# Tracing side-chain changes in an antibody against a DUF6455 protein

The starting design was an antibody Fv, made of heavy-chain (HC) and light-chain (LC) variable domains, with no reliably modelled position on its target, a DUF6455 domain-containing protein from Azospirillum. All structures and outcomes here were computed, not measured, and real binding may differ.

Target sequence: MEARVDQIEQRALNMPRMMRRLGVDSEAAYGCGLGLMIARAARRCSQCRTVETCTAWLGRPAADTAHRDFCPNAELFERLAG

Starting design: VH: QVQLQESGPGLVKPSETLSLTCTVSGGSISLIVYYWGWIRQPPGKGLEWIGSILAKVFPNYNPSLKSRVTISVDTSKNQFSLKMNSMTAADTAVYYCARAIFEDEDDSGDSFKFYFDYWGQGTLVTVSS VL: QSALTQPPSVSGAPGQRVAISCTGSSANISDSNYVHWYQQLPRTAPKLLIYGKDQRPSGVPDRFSGSQSGTSASLVITGLQPEDEADYFCQSLDYNSFRPVFGTGTKVTVL

Folding the sequences together gives this model.
Amino acid sequence: MEARVDQIEQRALNMPRMMRRLGVDSEAAYGCGLGLMIARAARRCSQCRTVETCTAWLGRPAADTAHRDFCPNAELFERLAG
Amino acid sequence: QVQLQESGPGLVKPSETLSLTCTVSGGSISLIVYYWGWIRQPPGKGLEWIGSILAKVFPNYNPSLKSRVTISVDTSKNQFSLKMNSMTAADTAVYYCARAIFEDEDDSGDSFKFYFDYWGQGTLVTVSS
Amino acid sequence: QSALTQPPSVSGAPGQRVAISCTGSSANISDSNYVHWYQQLPRTAPKLLIYGKDQRPSGVPDRFSGSQSGTSASLVITGLQPEDEADYFCQSLDYNSFRPVFGTGTKVTVL
């Protein structure tokens, strides 16, 4: 299945897009001393089993709360956003 | 086997901008778990972390240098770069690129490691009028 | 800017044991915040020697060992050999800023 290399790269693209869509400011997070939480979020995303679902959700123009059903970082990103 | 190689000018005039590039081979710069960093060493002195970048969009910089440093990633070339403005003689050093890994030690996330497992050969940058 | 503190130099004859200390604040070294070590041979880049306080990467001889307790870490070289003559740096992560912090460096001299 050739998708394994594409899935690894897609996970790397999806995490910043998820954070942006959920309103997380990555520069502000480092300024607030939350670098460890970002590092843990990246490890969770690197092992995510729902990359196709995440990609499809990010492809839609209107946000909803369906990310809570598939994203291992949903709770963390919502806390970081506000 | 992952290899890193610095490239850029060896001589920079005072007040000018340093631009260095690190080329990564034997591995992908796109992997989200790796940090891509720059570290410098003035002649005969210790190591100073300049900054690192995660997933091309999460840079973190040494506070003493932050106002004049930018780290960026070019995934199409498998490269990352350092720009440092307003160079002075105090910036003369060997500049290294390196890859860092973050690891949790247990399930609680209460213990961790952050270390540089691969380093470039280093490039001497001299700031001289 | 705080750095981890190391002795500037240690020396030993071939076959002897030397130890290098590394100390820092509780934000830099703790039971949850591990120290790593790098060897820098003359005119070369640093190379990872010990990570996670006591783990050796493949290719590092078992005469190199690390330990850590409280706010201090130690690198021990047993059976000292001429090729061990190098600079050694410890490194940890500042917990509050997520910033790598290097030690001041120790030159090992083989007599």

Numbering runs sequentially along each chain. Residues marked HC or LC are the antibody's, and unmarked ones are the target's.

## Trial 1: HC Asp104Ser and Gly109Asn

These CDR-H3 changes left the binder about as sticky as before in the prediction. One removed a negative charge and the other replaced a flexible glycine, but neither design settled into a dependable pose, so contacts offered no explanation. The starting design remained the current lead.

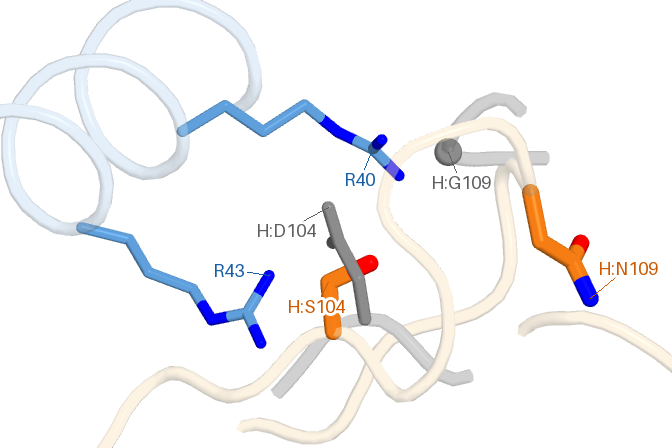
HC Asp104Ser and Gly109Asn with target Arg40 and Arg43, showing old side chains in gray, new ones in orange and target residues in blue. Each close-up shows one of several predicted models, with close polar atoms joined by dashes; a bond that most other predictions lack is treated as absent in the text.

## Trial 2: HC Leu54Asp and Phe102Leu

Grafting these changes onto CDR-H2 and CDR-H3 loosened the predicted grip. Both reduced hydrophobic surface, but with the pose still uncertain, the loss could not be traced to any contact. The pair was dropped.

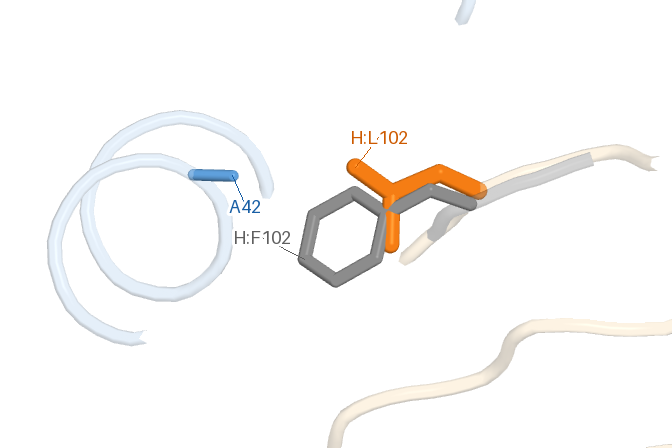
HC Phe102Leu with target Ala42, the old binder overlaid on the new pose.

## Trial 3: HC Ile32Leu and Val33Pro

With these CDR-H1 changes, predicted affinity rose, and the variant became the current lead.

A well-defined pose emerged against the target's helices. HC Leu32 nestled among Ala12, Met15, Ala42, Cys45 and Ser46, while HC Pro33 rested against Ala42 and Arg43. Leucine branches farther from the backbone than isoleucine and may have fitted this largely nonpolar patch better, while proline may have steadied the loop. Their contributions could not be separated.

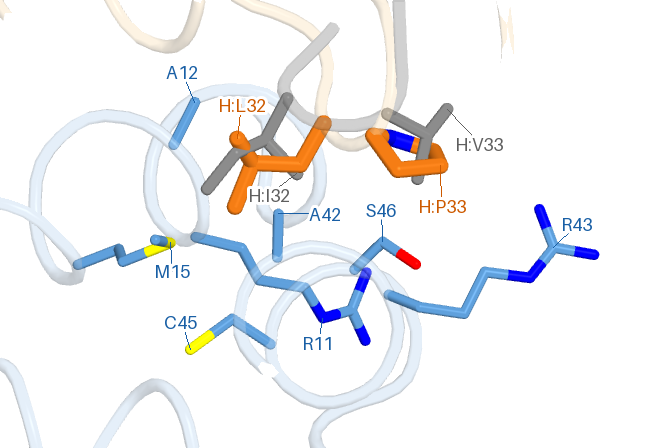
HC Ile32Leu and Val33Pro with target Ala12, Met15, Ala42, Arg43, Cys45 and Ser46.

## Trial 4: HC Tyr35His and Leu54Glu

These changes in CDR-H1 and CDR-H2 strongly disfavored modelled binding and were discarded.

HC Tyr35 had only grazed Tyr30 and Ala39, and HC Leu54 had leaned on Ala42. The variant had no reliable pose. A charged glutamate beside alanine's methyl group may have been costly, though the smaller histidine could also have disturbed the loop.

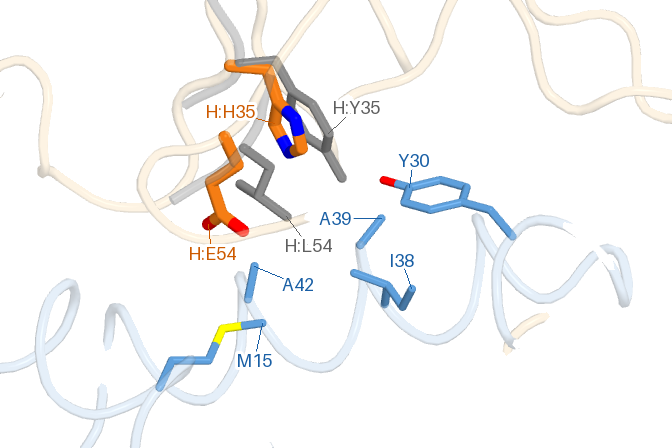
HC Tyr35His and Leu54Glu overlaid on the earlier pose, with target Tyr30, Ala39 and Ala42.

## Trial 5: HC Leu31Asp and Pro33Asp

Put simply, these CDR-H1 aspartates were expected to make the binder stick more tightly, and both were carried forward.

HC Asp31 lay against Ile8, as leucine had. HC Asp33 traded proline's contacts with Ala42 and Arg43 for a hydrogen bond to Ser46, whose hydroxyl is a natural partner for a carboxylate. Next door, HC Leu32 gained Arg11 and lost Ala42. The new bond plausibly helped, although neither change was tested alone.

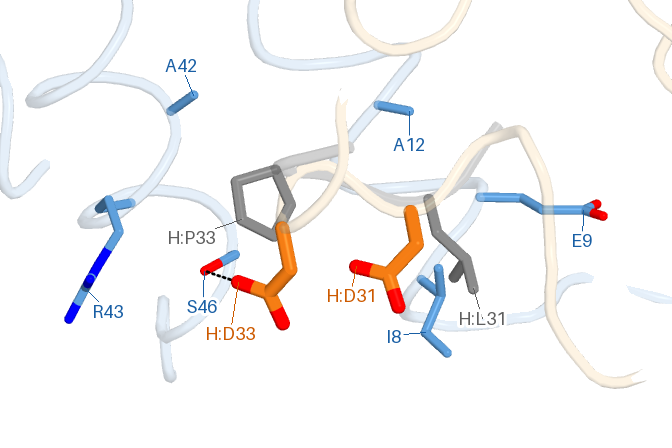
HC Leu31Asp and Pro33Asp with target Ile8, Ala42, Arg43 and Ser46.

## Trial 6: HC Leu54Pro and Val57Ile

According to the prediction, this CDR-H2 variant bound far worse than the current lead, which was retained.

HC Leu54 had touched Ala42 and HC Val57 had touched Pro16, but the variant could not be placed with confidence. Proline restricts the backbone and may have distorted the loop, or isoleucine's extra carbon may have crowded the interface.

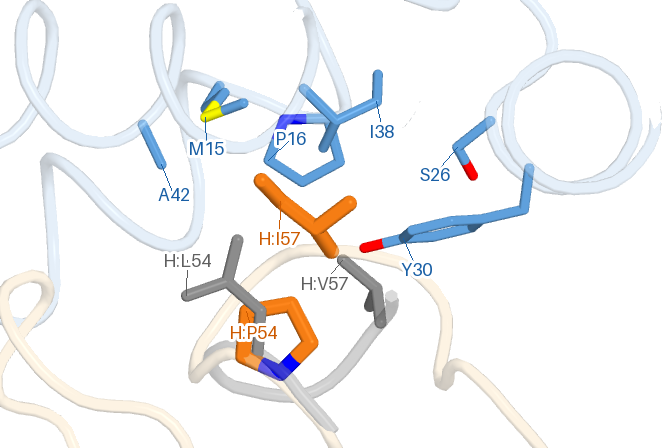
HC Leu54Pro and Val57Ile overlaid on the earlier pose, with target Pro16 and Ala42.

## Trial 7: HC Asp31Tyr and Leu54Asp

These changes rendered the binder much less sticky in the model and were set aside.

The pose became uncertain, leaving no dependable counterpart to the contacts of HC Asp31 with Ile8 or HC Leu54 with Ala42. Every replacement of HC Leu54 had accompanied a decline, suggesting a preference for its hydrophobic side chain. Each had a companion change, however, and here the bulky tyrosine might have been responsible.

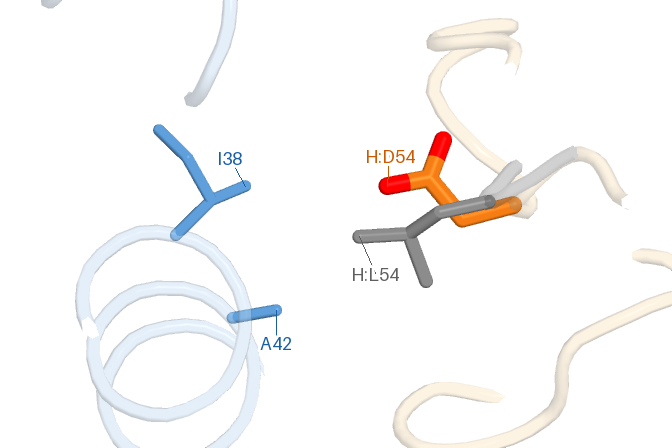
HC Leu54Asp overlaid on the earlier pose, with target Ile38 and Ala42.

## Trial 8: HC Leu32Met and Pro59Leu

Adding these changes to the current lead left its predicted grip about the same, so they were not kept.

HC Met32 retained Arg11, Ala12, Met15 and Cys45, exchanging Ser46 for Ala42. Flexible and similar in size to leucine, methionine apparently filled the same space. In CDR-H2, HC Leu59 merely brushed Tyr30, as proline had. New contacts from HC Phe58 to Ile38 and LC Phe98 to Tyr30 brought no clear net benefit.

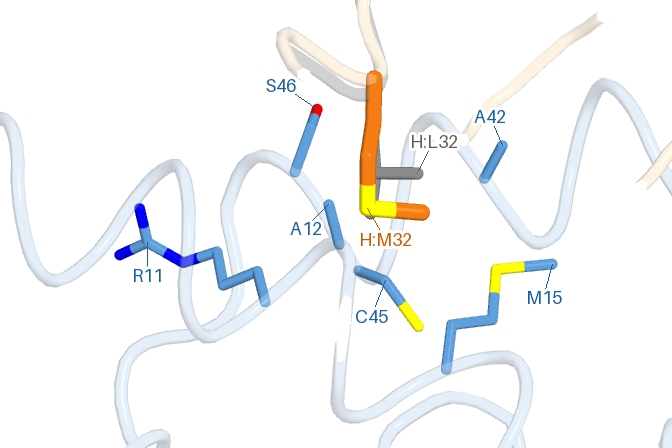
HC Leu32Met with target Arg11, Ala12, Met15, Ala42, Cys45 and Ser46.

## Trial 9: HC Leu32Ala and Val57Gly

Relative to the current lead, this pair sharply lowered computed affinity and was rejected.

No trustworthy pose remained. Alanine probably could not fill the space HC Leu32 had occupied around Met15 and Cys45. Glycine, meanwhile, removed the HC Val57 side chain that had met Pro16 and may have made CDR-H2 floppier.

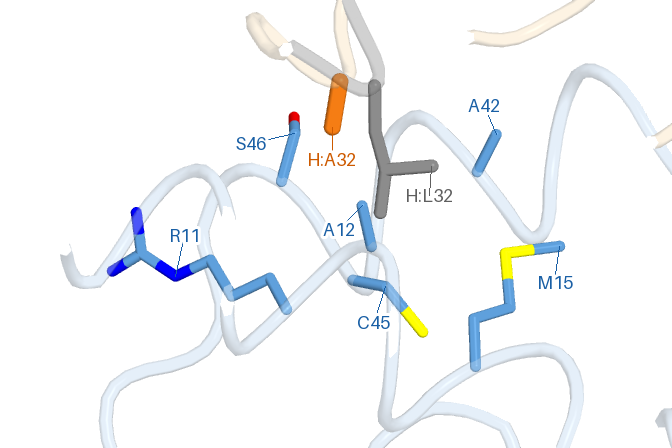
HC Leu32Ala overlaid on the earlier pose, with target Ala12, Met15 and Cys45.

## Trial 10: HC Asp31Phe and Leu32Ala

These CDR-H1 changes disfavored predicted binding, and the current lead stayed.

Here the pose survived, making the effect of shortening easier to see. HC Ala32 reached only Ala12, giving up Arg11, Met15, Cys45 and Ser46. HC Phe31 still contacted just Ile8 despite its large ring, and HC Asp33 added packing against Ser46. The underfilled patch seemed the likeliest cause of the decline.

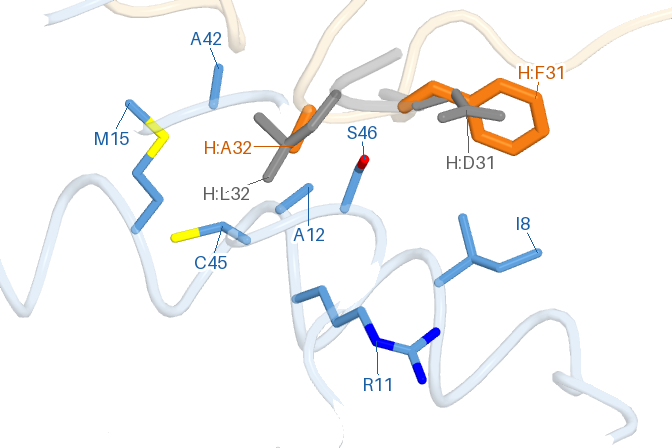
HC Asp31Phe and Leu32Ala with target Ile8, Arg11, Ala12, Met15, Cys45 and Ser46.

## Trial 11: HC Tyr35Ala and Ala55Arg

This pair made the modelled binder stick far less tightly and was abandoned.

HC Tyr35 had only skimmed Tyr30 and Ala39, and HC Ala55, in CDR-H2, had skimmed Ala12. Such light contacts did not explain why the pose was lost. The tyrosine may have supported the antibody's own loops, or the long, charged arginine may have lacked room.

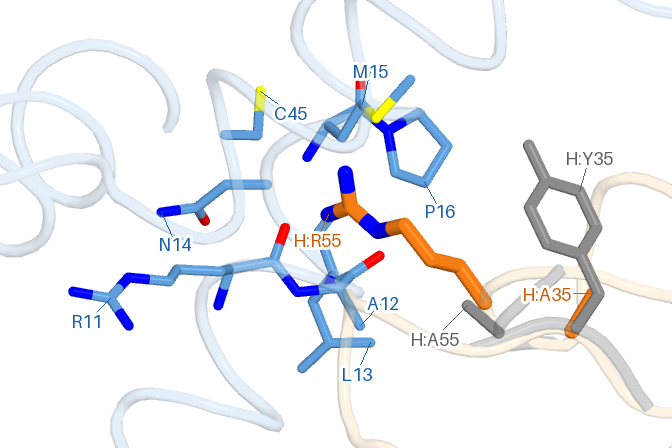
HC Tyr35Ala and Ala55Arg overlaid on the earlier pose, with target Ala12, Met15 and Pro16.

## Trial 12: HC Leu32Val and Glu103Pro

This variant was predicted to bind much worse than the current lead and went no further.

Its placement was unreliable. Valine is shorter than leucine and, like the original isoleucine, branches close to the backbone, so it may have fitted poorly between Met15 and Cys45. HC Glu103 had made only glancing contact with Arg43, but proline could have reshaped CDR-H3.

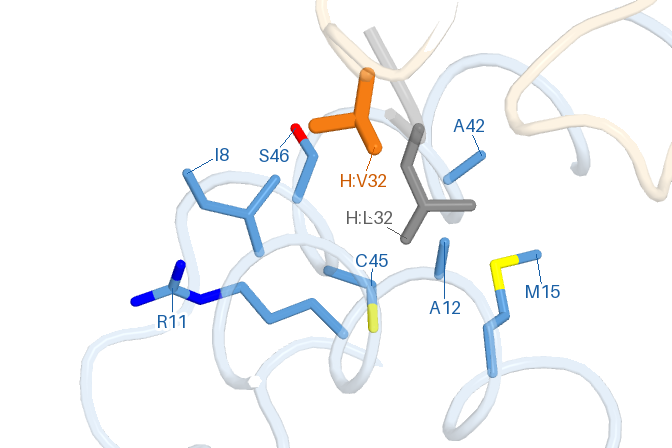
HC Leu32Val with target Arg11, Ala12, Met15, Cys45 and Ser46.

## Trial 13: HC Phe102Leu and LC Phe98Tyr

These changes left the binder far less sticky in the prediction, and neither was adopted.

HC Phe102 had spread across Leu36, Ala39, Arg40 and Arg43, with a backbone hydrogen bond to Arg43. LC Phe98, in CDR-L3, had covered Gly35, Leu36 and Ala39. The variant lost that defined pose. Leucine lacks a flat face to lay along arginine side chains, and tyrosine adds a hydroxyl that is costly to bury, so either could have mattered.

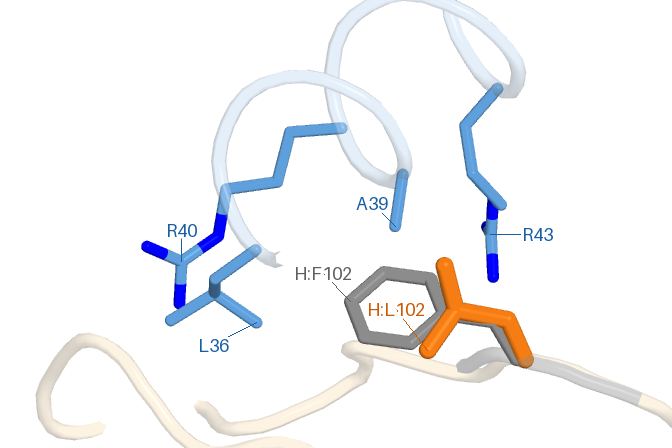
HC Phe102Leu overlaid on the earlier pose, with target Leu36, Ala39, Arg40 and Arg43.

## Trial 14: HC Val57Leu and LC Phe98Trp

Introducing these changes greatly weakened the computed grip, leaving the current lead in place.

Both enlarged a contacting side chain, HC Val57 at Pro16 and LC Phe98 at Gly35, Leu36 and Ala39, and no convincing pose resulted. Glycine and alanine let a ring approach the helix closely, so that fit may have left little room for tryptophan. The leucine could also have contributed.

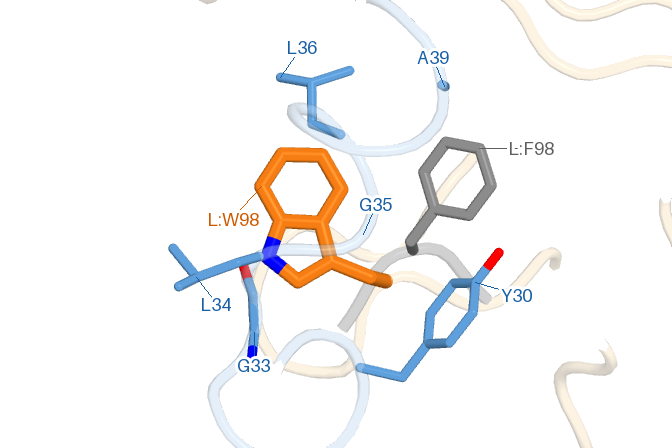
LC Phe98Trp overlaid on the earlier pose, with target Gly35, Leu36 and Ala39.

## Trial 15: HC Ser30Leu and Pro59Thr

Predicted affinity increased with this pair, which gave the new current lead.

In CDR-H1, HC Ser30 had touched only Glu9, whereas leucine extended to Ala12 and Leu13, plausibly burying more nonpolar helix surface. HC Ser28 also gained packing and a hydrogen bond with Glu9.

HC Thr59 made no lasting contact, but the surrounding interactions shifted. HC Val57 gained Met15, HC Leu54 left Ala42, and HC Phe58 left Met15 and Pro16. Either change could therefore have helped.

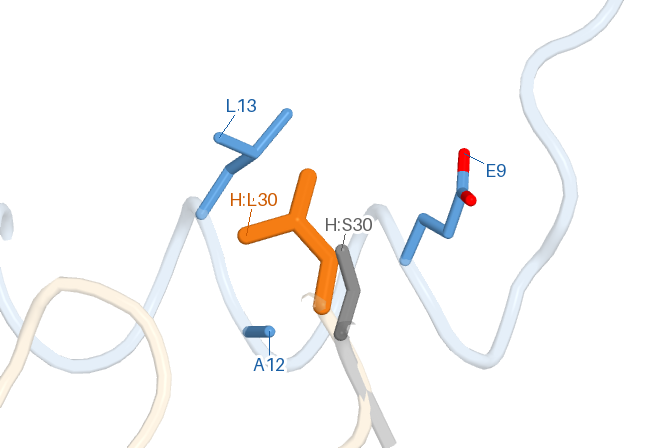
HC Ser30Leu with target Glu9, Ala12 and Leu13.

## Trial 16: HC Asn60Ser and LC Ser97Thr

These changes in CDR-H2 and CDR-L3 had a roughly neutral influence on modelled binding and were not retained.

Neither position touched the target consistently before or after, which may explain why conservative polar swaps were tolerated. LC Tyr95 lost its contact with Leu36 at no evident cost.

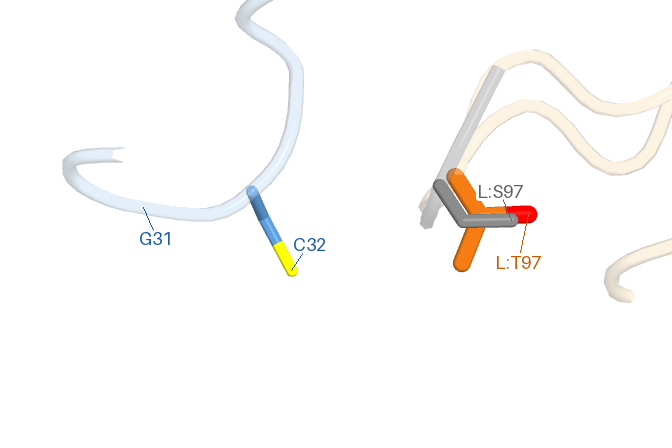
LC Ser97Thr with target Gly31 and Cys32.

## Trial 17: HC Lys56Gly, Asn60Ser and Phe112Leu

Together, these changes were expected to tighten binding, and the variant became the current lead.

HC Gly56 stayed marginally in touch with Pro16, and HC Leu112 preserved phenylalanine's contact with Leu36. HC Ser60 now met Tyr30, which also gained hydrogen bonds from LC Arg99 and the LC Ser97 backbone. The HC Thr59 backbone bonded to Glu27, while HC Val57 left Pro16.

Glycine may have let CDR-H2 settle differently. HC Asn60Ser had brought no gain in its earlier pairing, so its new contact probably depended on the accompanying changes.

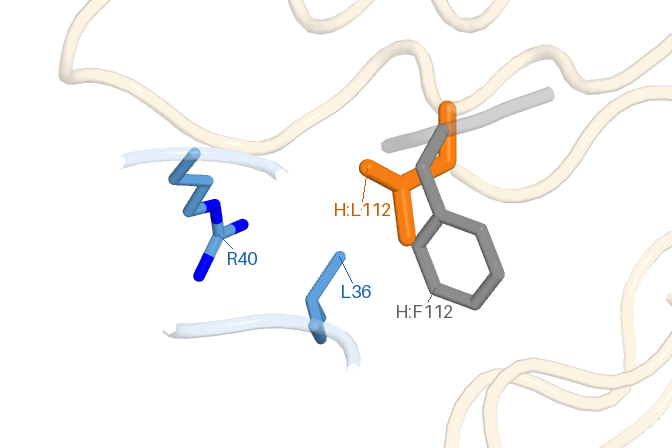
HC Phe112Leu with target Leu36 and Arg40.

## The resulting design

The variant from trial 17 was the best overall, with a confidently modelled interface and far better predicted binding than the start. It carried HC Ser30Leu, Leu31Asp, Ile32Leu, Val33Asp, Lys56Gly, Pro59Thr, Asn60Ser and Phe112Leu, with the LC unchanged.

Final design: VH: QVQLQESGPGLVKPSETLSLTCTVSGGSILDLDYYWGWIRQPPGKGLEWIGSILAGVFTSYNPSLKSRVTISVDTSKNQFSLKMNSMTAADTAVYYCARAIFEDEDDSGDSLKFYFDYWGQGTLVTVSS VL: QSALTQPPSVSGAPGQRVAISCTGSSANISDSNYVHWYQQLPRTAPKLLIYGKDQRPSGVPDRFSGSQSGTSASLVITGLQPEDEADYFCQSLDYNSFRPVFGTGTKVTVL

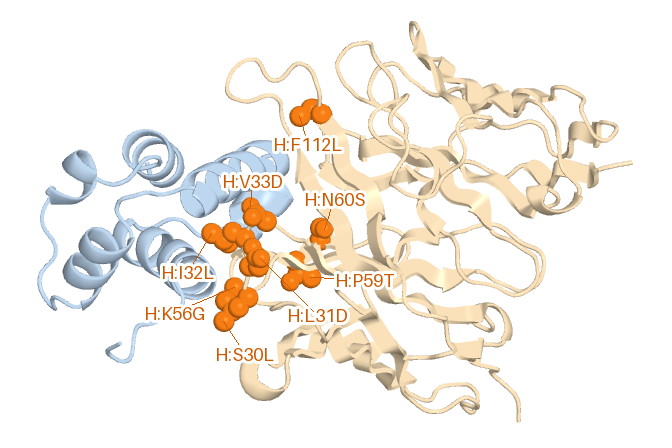
The final complex, with the target pale blue, the binder pale orange and side chains that differ from the start as orange spheres.

## What this target wants

The predictions favored well-fitted hydrophobic side chains against the target's helices: leucine or methionine at HC position 32 for the patch around Met15 and Cys45, and leucine at HC position 30 for Ala12 and Leu13. Phenylalanine was preferred at HC position 102 and LC position 98, around Leu36 and Ala39, while HC Phe58 covered Tyr30 and Ile38.

Polar partners completed the modelled interface: HC Ser28 for Glu9, HC Asp33 for Ser46, LC Arg99 for Tyr30, and HC Asp104 for a salt bridge with Arg40. The CDR-H2 backbone bonded to Ser26 and Glu27.

The predictions argued against shrinking HC Leu32, putting an acid or proline in place of HC Leu54, or replacing HC Tyr35, HC Val57, HC Phe102 or LC Phe98. Because changes always came in combinations, these preferences remain inferences about any single position.